# Fitting a nanobody to Cro protein, change by change

On one helix of Cro protein, an aspartate sits between a valine and a methionine, a negative charge with oily neighbors on both sides. It belongs to the surface that the nanobody (VHH) discussed here is designed to recognize. All the structures and binding outcomes below are computed predictions, not measurements.

The target, Cro: MARSEIEVGELYMILKDRKQLASVMIVQGISQRELAKAAGWKSHSYLGRLLRGEKRTLDGDAALRIAHRLGMPVDMLFLTVVSEKTGSEIRSSDTKRGVA

The starting nanobody: EVQLVESGGGLVQPGGSLTLSCAASGFTFGIIQMAWYRQAPGKKRELVAGINLAGSTLYMDSVKGRFTISRDNAKNSVYLQMNSLRAEDTAVYYCAATVLSPGLKAYWGQGTLVTVSS

Residues are numbered sequentially along each chain, not by an antibody scheme.

In the starting model, all three of the nanobody's binding loops, or CDRs, meet Cro. In CDR1, I32 leans on that aspartate, D75, while Q33 hydrogen-bonds to Cro's T80. CDR2 reaches Cro's K16, D75 and L79, and CDR3 lays L104 against a hydrophobic patch that includes Cro's L11, M13 and L64. The framework joins in too, with Y37 and W108 against Cro's V82.

Each mutant is made from the working design, the best sequence so far, and is compared with it.

## I32T and K105P

I32 in CDR1 rests against Cro's D75, and K105 in CDR3 only grazes Cro's L11. With I32T and K105P, predicted binding weakens sharply, and the mutant has no reliable placement on Cro. Threonine offers less nonpolar surface, while proline restricts the loop's backbone. Either could be responsible, and neither is kept.

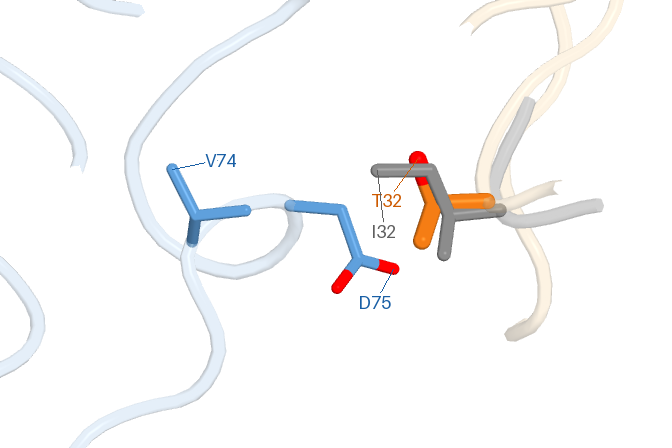
I32T beside Cro's V74 and D75, with the old side chain in gray, the new one in orange and the target's residues in blue. Only one of the repeated predictions is pictured each time, with dashes for its possible hydrogen bonds; the text goes by what most predictions agree on, which may be fewer bonds.

## N52Y and Y107M

N52 in CDR2 hydrogen-bonds to the backbone of Cro's D75, and Y107 in CDR3 lies against Cro's I6 and V8. Predicted engagement of the target by the N52Y and Y107M mutant falls steeply, so the starting design stays. No dependable complex emerges. Tyrosine is probably too long to reproduce asparagine's backbone bond, though the methionine may contribute as well.

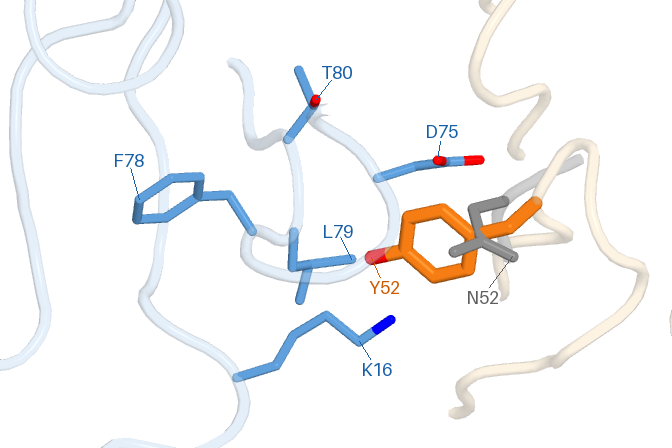
N52Y with Cro's K16, D75, F78, L79 and T80.

## A96M and G103I

Both changes enlarge small CDR3 residues: A96 has no lasting contact with Cro, and G103 just brushes Cro's L64. If A96M and G103I are made, binding is predicted to be much poorer. The pose becomes uncertain, and the pair is dropped. The old contacts don't explain the loss, but the added bulk may disturb the shape of the loop.

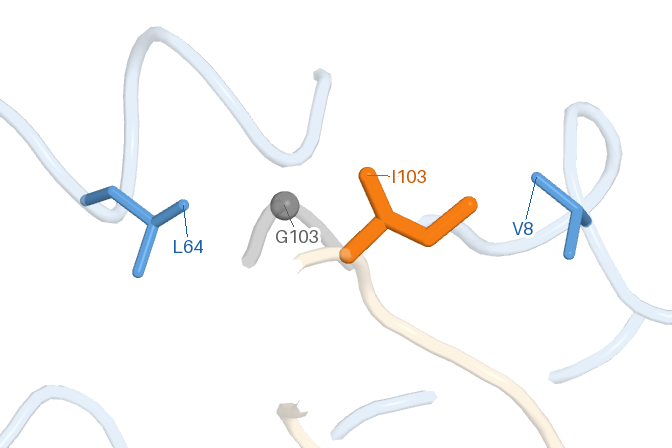
G103I with Cro's V8 and L64.

## N52H and A106S

N52H replaces the asparagine bonded to Cro's D75 backbone, and A106S puts a hydroxyl on a CDR3 alanine that touches Cro's L11 and V82. The predicted outcome is a large loss of binding, with no clear pose, and the working design stands. Histidine may miss the hydrogen bond's geometry, and serine may sit poorly between nonpolar side chains.

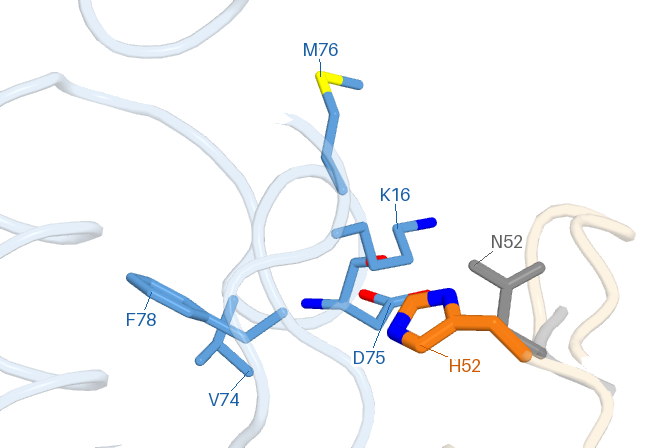
N52H near Cro's K16, V74, D75 and M76.

## L53M and S56N

In CDR2, L53 skims Cro's D75 and S56 hydrogen-bonds to Cro's K16. The computed verdict on L53M and S56N is essentially unchanged binding, and they are not adopted. M53 skims D75 much as leucine does, while N56 gives up the hydrogen bond for faint contact with Cro's K16 and L79. That suggests the serine's bond is worth little, as is common where water can take a partner's place.

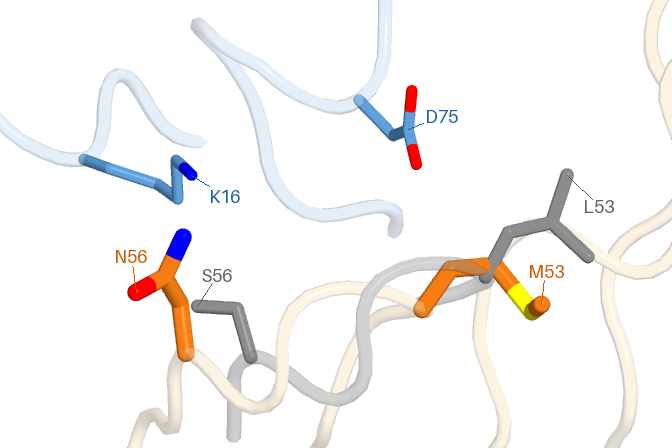
S56N and L53M with Cro's K16 and D75.

## A54F and S56D

A54 in CDR2 makes no consistent contact with Cro, and nearby S56 has its hydrogen bond to Cro's K16. With A54F and S56D, predicted binding improves, and this mutant becomes the working design.

F54 spreads its ring over Cro's P73, D75 and M76, and D56 forms a salt bridge with K16. Elsewhere, the nanobody's L4, R45 and N52 pick up contacts with Cro's I6, E84 and L79, respectively. Covering nonpolar surface and pairing opposite charges are both plausible sources of the gain, but their shares can't be separated.

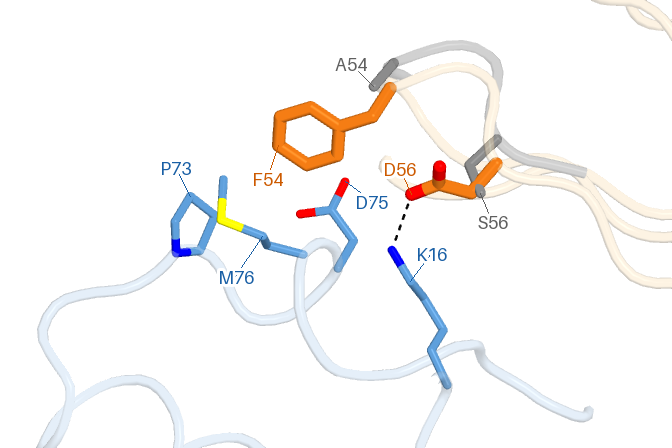
A54F and S56D with Cro's K16, P73, D75 and M76.

## L58K and G103K

Lysines replace L58 in CDR2, which rests on Cro's L79, and G103, which lies at the edge of Cro's L64. Modelled engagement of the target by this mutant drops drastically, and both changes are discarded. There is no trustworthy pose to inspect. Each lysine would bring a charge near a leucine of Cro, where shedding its surrounding water is likely to be costly.

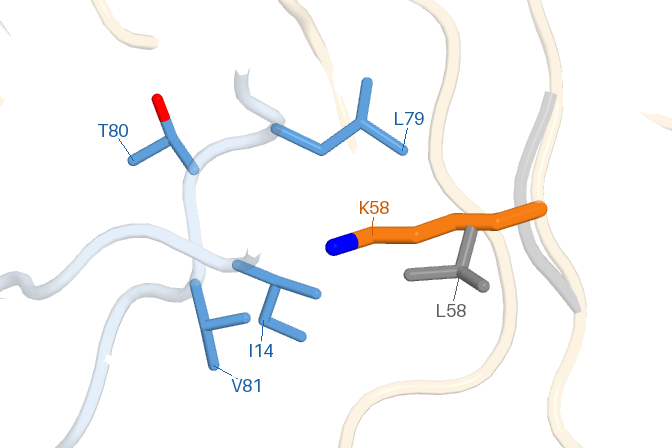
L58K with Cro's I14, L79, T80 and V81.

## L58K and Y107S

L58K again replaces the leucine on Cro's L79, now alongside Y107S, which removes the ring lying on Cro's I6 and V8. If these changes are made, binding is expected to be far poorer, so the working design stays. This mutant also lacks a settled pose. Suspicion falls on L58K, shared with the previous mutant, although it is not tested alone.

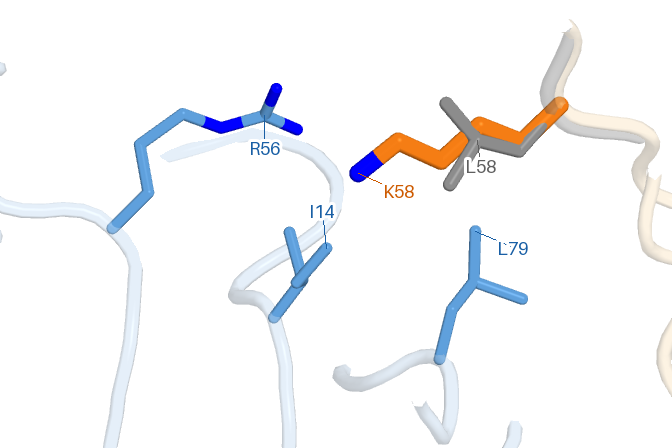
L58K with Cro's I14, R56 and L79.

## N52H and A106W

In the working design, N52 bonds to Cro's D75 backbone and touches L79. A106 sits against Cro's L11 and V82 and shares a backbone hydrogen bond with Cro's G9. The computed outcome of N52H and A106W is a severe loss of binding, and the pair is set aside. No reliable complex forms in the model. Tryptophan may be too large for this spot, but N52H appears in a second steep decline and could account for both.

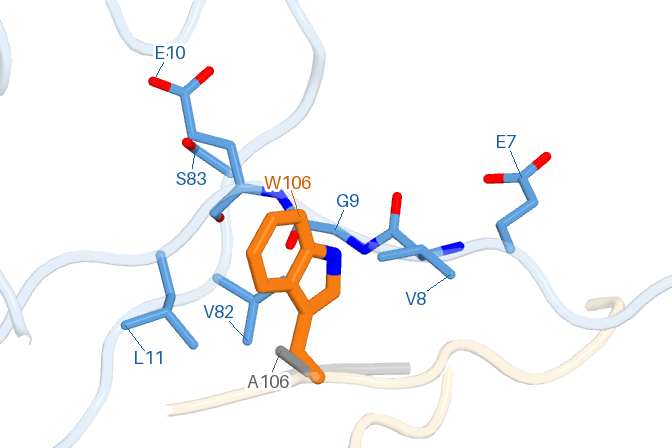
A106W among Cro's E7, G9, L11 and V82.

## Q33I and L100V

Q33 in CDR1 lies along Cro's L79 and T80 and hydrogen-bonds to the T80 backbone, while L100 in CDR3 touches Cro's L64. The predicted verdict on Q33I and L100V is greatly reduced binding, without a convincing pose, and neither carries forward. Isoleucine's side chain cannot make a hydrogen bond, and valine has less reach than leucine, so either contact may be undone.

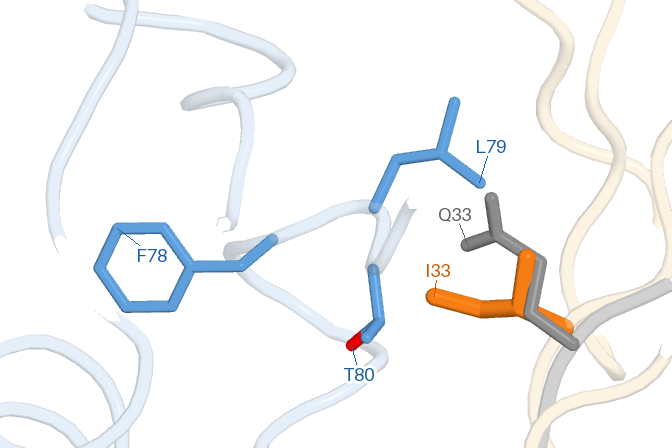
Q33I beside Cro's F78, L79 and T80.

## Q33D and F54S

Q33D swaps the glutamine bonded to Cro's T80 for a shorter acid, and F54S removes the ring from Cro's P73, D75 and M76. With these changes, modelled binding weakens greatly, and the working design is retained. The mutant's placement is unresolved. A charged aspartate side chain cannot donate a hydrogen bond as glutamine can, and serine covers little surface, so both sites probably suffer.

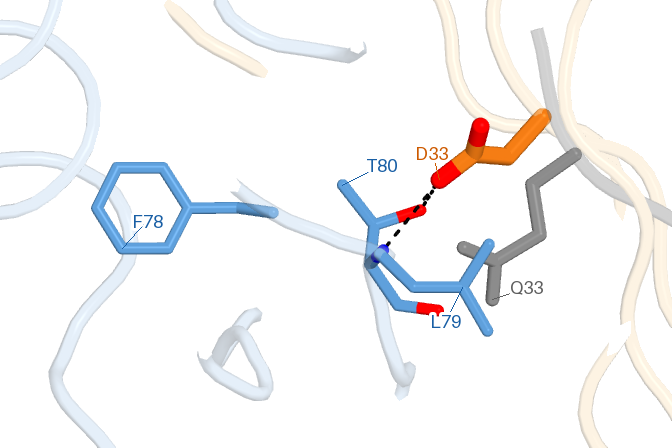
Q33D beside Cro's F78, L79 and T80.

## F54L and Y107K

Two aromatic residues are replaced here: F54, on Cro's P73, D75 and M76, and Y107, on Cro's I6 and V8. Predicted engagement by the F54L and Y107K mutant wanes, and it is not kept.

L54 reaches only M76, and K107 finds no stable partner. As the nanobody shifts, its V2 and L4 leave Cro's I6 and its I32 leaves D75, though its K44 meets Cro's E84. Thinner packing at both ends of the interface is a likely cause.

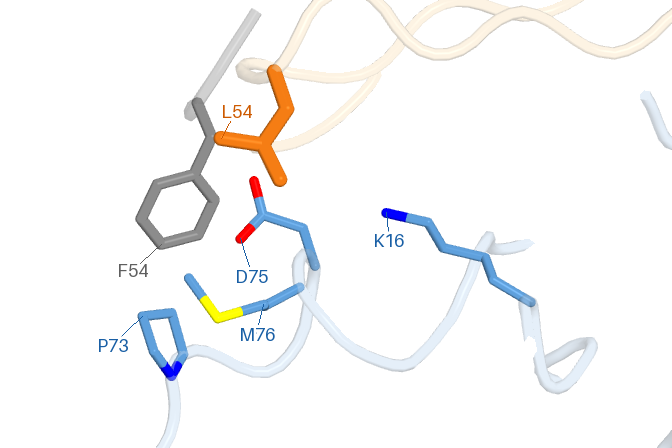
F54L with Cro's K16, P73, D75 and M76.

## F54Y and P102Y

F54Y adds a hydroxyl to the ring on Cro's P73, D75 and M76, and P102Y replaces a CDR3 proline that has no regular contact with Cro. If both are made, binding is predicted to be comparable, so the working design remains.

Y54 holds D75 and M76 but not P73, and Y102 stays clear of Cro. The nanobody's L4, A106 and Y107 lose their links to Cro's I6, G9 and V8, respectively. Apparently either ring serves at position 54, and those contacts near Cro's N-terminus matter little.

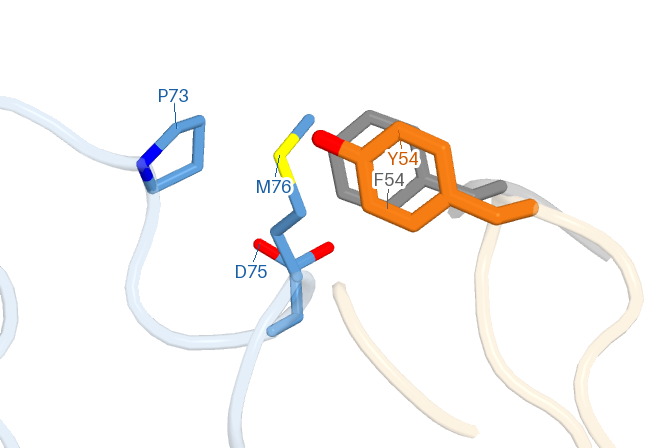
F54Y with Cro's P73, D75 and M76.

## T98I and A106V

In CDR3, T98 presses against Cro's T80, and A106 touches Cro's L11 and V82 while bonding through its backbone to G9. The predicted outcome of T98I and A106V is a gain in binding, and both join the working design.

In a shifted pose, I98 still meets T80 and V106 keeps only V82. The nanobody's V2 and L4 come off Cro's I6, and its Q33 comes off L79. These contacts don't explain the gain. One possibility is that the larger, branched hydrocarbon side chains fit more snugly against the strand carrying T80 and V82.

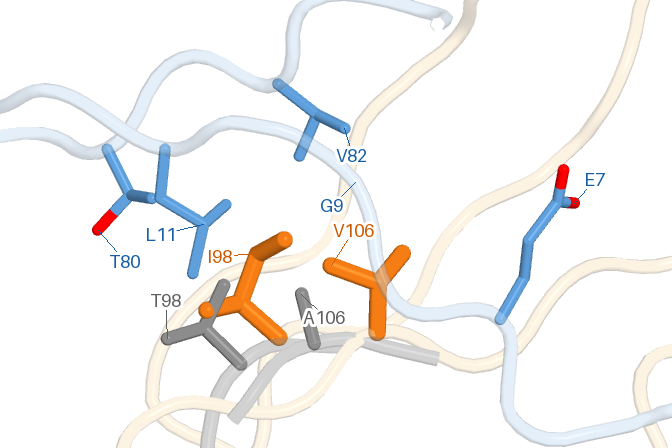
A106V and T98I with Cro's G9, L11, T80 and V82.

## L53R and Y107S

L53 makes only glancing contact with Cro's D75, and Y107 no longer has a steady partner in the working design. The modelled verdict on L53R and Y107S is improved binding, making this the new working design.

The pose adjusts again, and R53 forms a salt bridge with D75, while S107 remains unengaged. The charge pair is the likelier source of the gain, since neither leucine nor methionine at position 53 does more than graze the aspartate. Tolerance of Y107S also points toward L58K as the earlier problem, although the surrounding design has since changed.

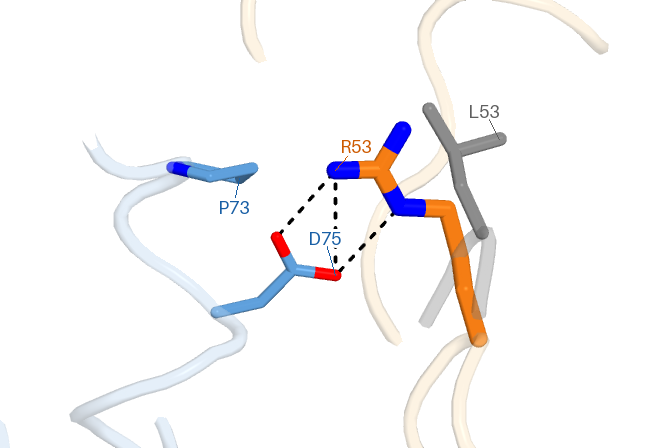
L53R with Cro's P73 and D75.

## F54T and D56Y

F54 now covers Cro's D75 and M76, and D56 holds its salt bridge to Cro's K16. With F54T and D56Y, computed binding weakens, and the changes are left behind.

T54 has no persistent contact, and Y56 lies against Cro's K16 and L79 without a charge to offer. The nanobody moves, taking L58 off Cro's I14 and V106 off Cro's L11, contacts present in the working design. The tyrosine's packing seems unable to replace the lost ring and salt bridge together.

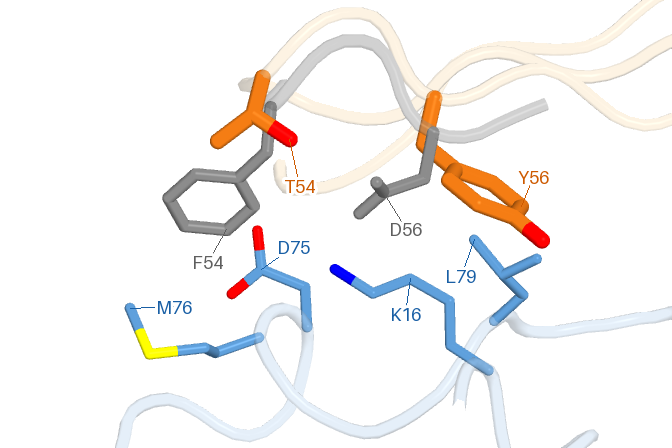
D56Y and F54T with Cro's K16, D75, M76 and L79.

## I32V and L104V

Each change trims away one carbon, from I32 on Cro's D75 and from L104 on Cro's L11, M13 and L64. Predicted engagement by the I32V and L104V mutant declines sharply, and the working design stands.

V32 loses D75, and V104 retains only L11. In the altered pose, the nanobody's N52 loses its bond to the D75 backbone and V106 leaves L11. New contacts, from its K44 to Cro's T86 and its L100 to Cro's V74 and T80, apparently don't compensate. Side-chain reach seems to matter at one or both positions.

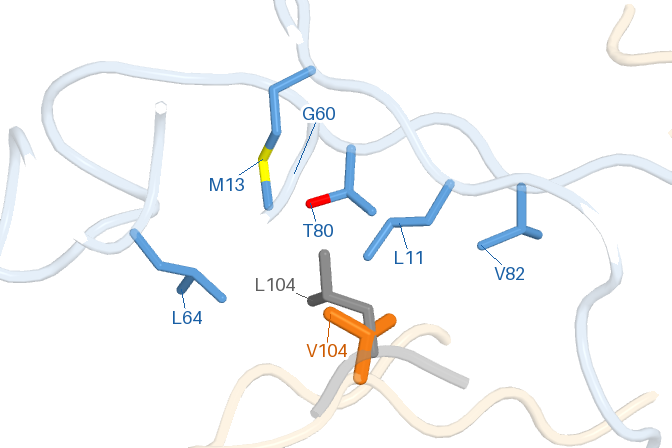
L104V among Cro's L11, M13, G60 and L64.

## Q33P and T57M

Q33 supplies the hydrogen bond to Cro's T80 backbone, while T57 in CDR2 scarcely reaches Cro's L79. If Q33P and T57M are made, binding is expected to be much poorer, and neither is adopted. The nanobody takes a different pose, with P33 against Cro's V27 and M57 without a lasting partner. Proline removes the bonding amide and constrains CDR1, which makes it the more probable cause.

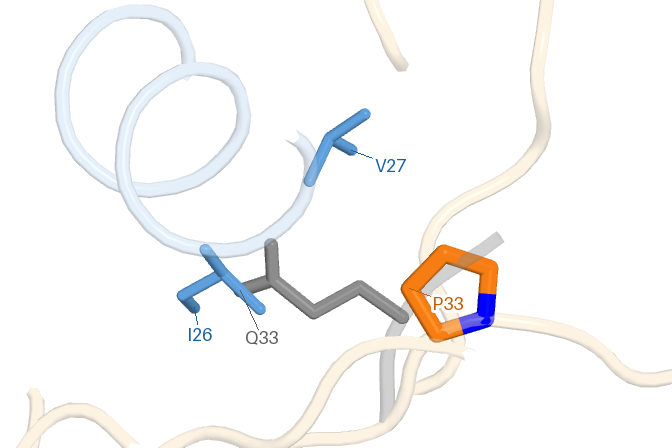
Q33P with Cro's I26 and V27.

## The final design

The best design overall carries L53R, A54F, S56D, T98I, A106V and Y107S. It is predicted to bind far better than the starting nanobody, and its interface is modelled with confidence.

Its sequence: EVQLVESGGGLVQPGGSLTLSCAASGFTFGIIQMAWYRQAPGKKRELVAGINRFGDTLYMDSVKGRFTISRDNAKNSVYLQMNSLRAEDTAVYYCAAIVLSPGLKVSWGQGTLVTVSS

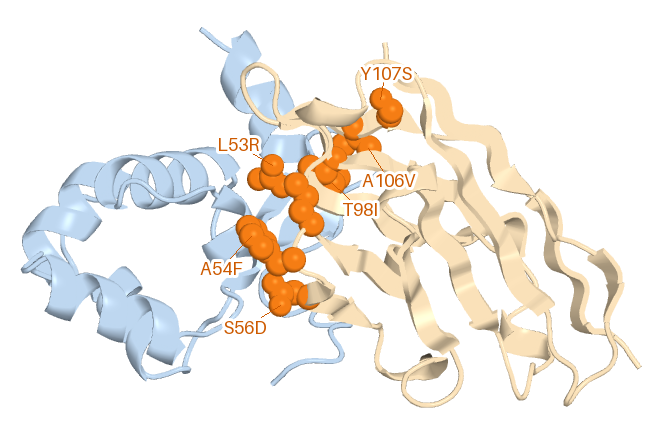
The whole final complex, with Cro in pale blue, the nanobody in pale orange and the side chains that differ from the start as orange spheres.

## What Cro wants from a binder

The predictions favor a CDR2 that answers Cro's charges, with arginine at 53 for D75 and aspartate at 56 for K16. Between them, an aromatic ring at 54, phenylalanine or tyrosine, covers Cro's D75 and M76.

They also favor amide side chains that bond to Cro's backbone, Q33 at T80 and N52 at D75, while the framework's Y37 makes a similar bond at V82. Around these sit hydrophobic residues of suitable reach: I32 on Cro's D75, L58 on I14, I98 on T80, L104 across L11, M13 and L64, and V106 and W108 on V82. Nanobody positions 102 and 107 appear more forgiving.

Because the changes come in pairs, blame for any single one is an inference. Still, the predictions argue against replacing the nanobody's Q33 or N52, putting lysine at 58, enlarging G103, removing the ring at 54, shortening I32 and L104, or placing proline at 105. They favor keeping the backbone hydrogen bonds and hydrophobic packing intact, then adding complementary charges beside them.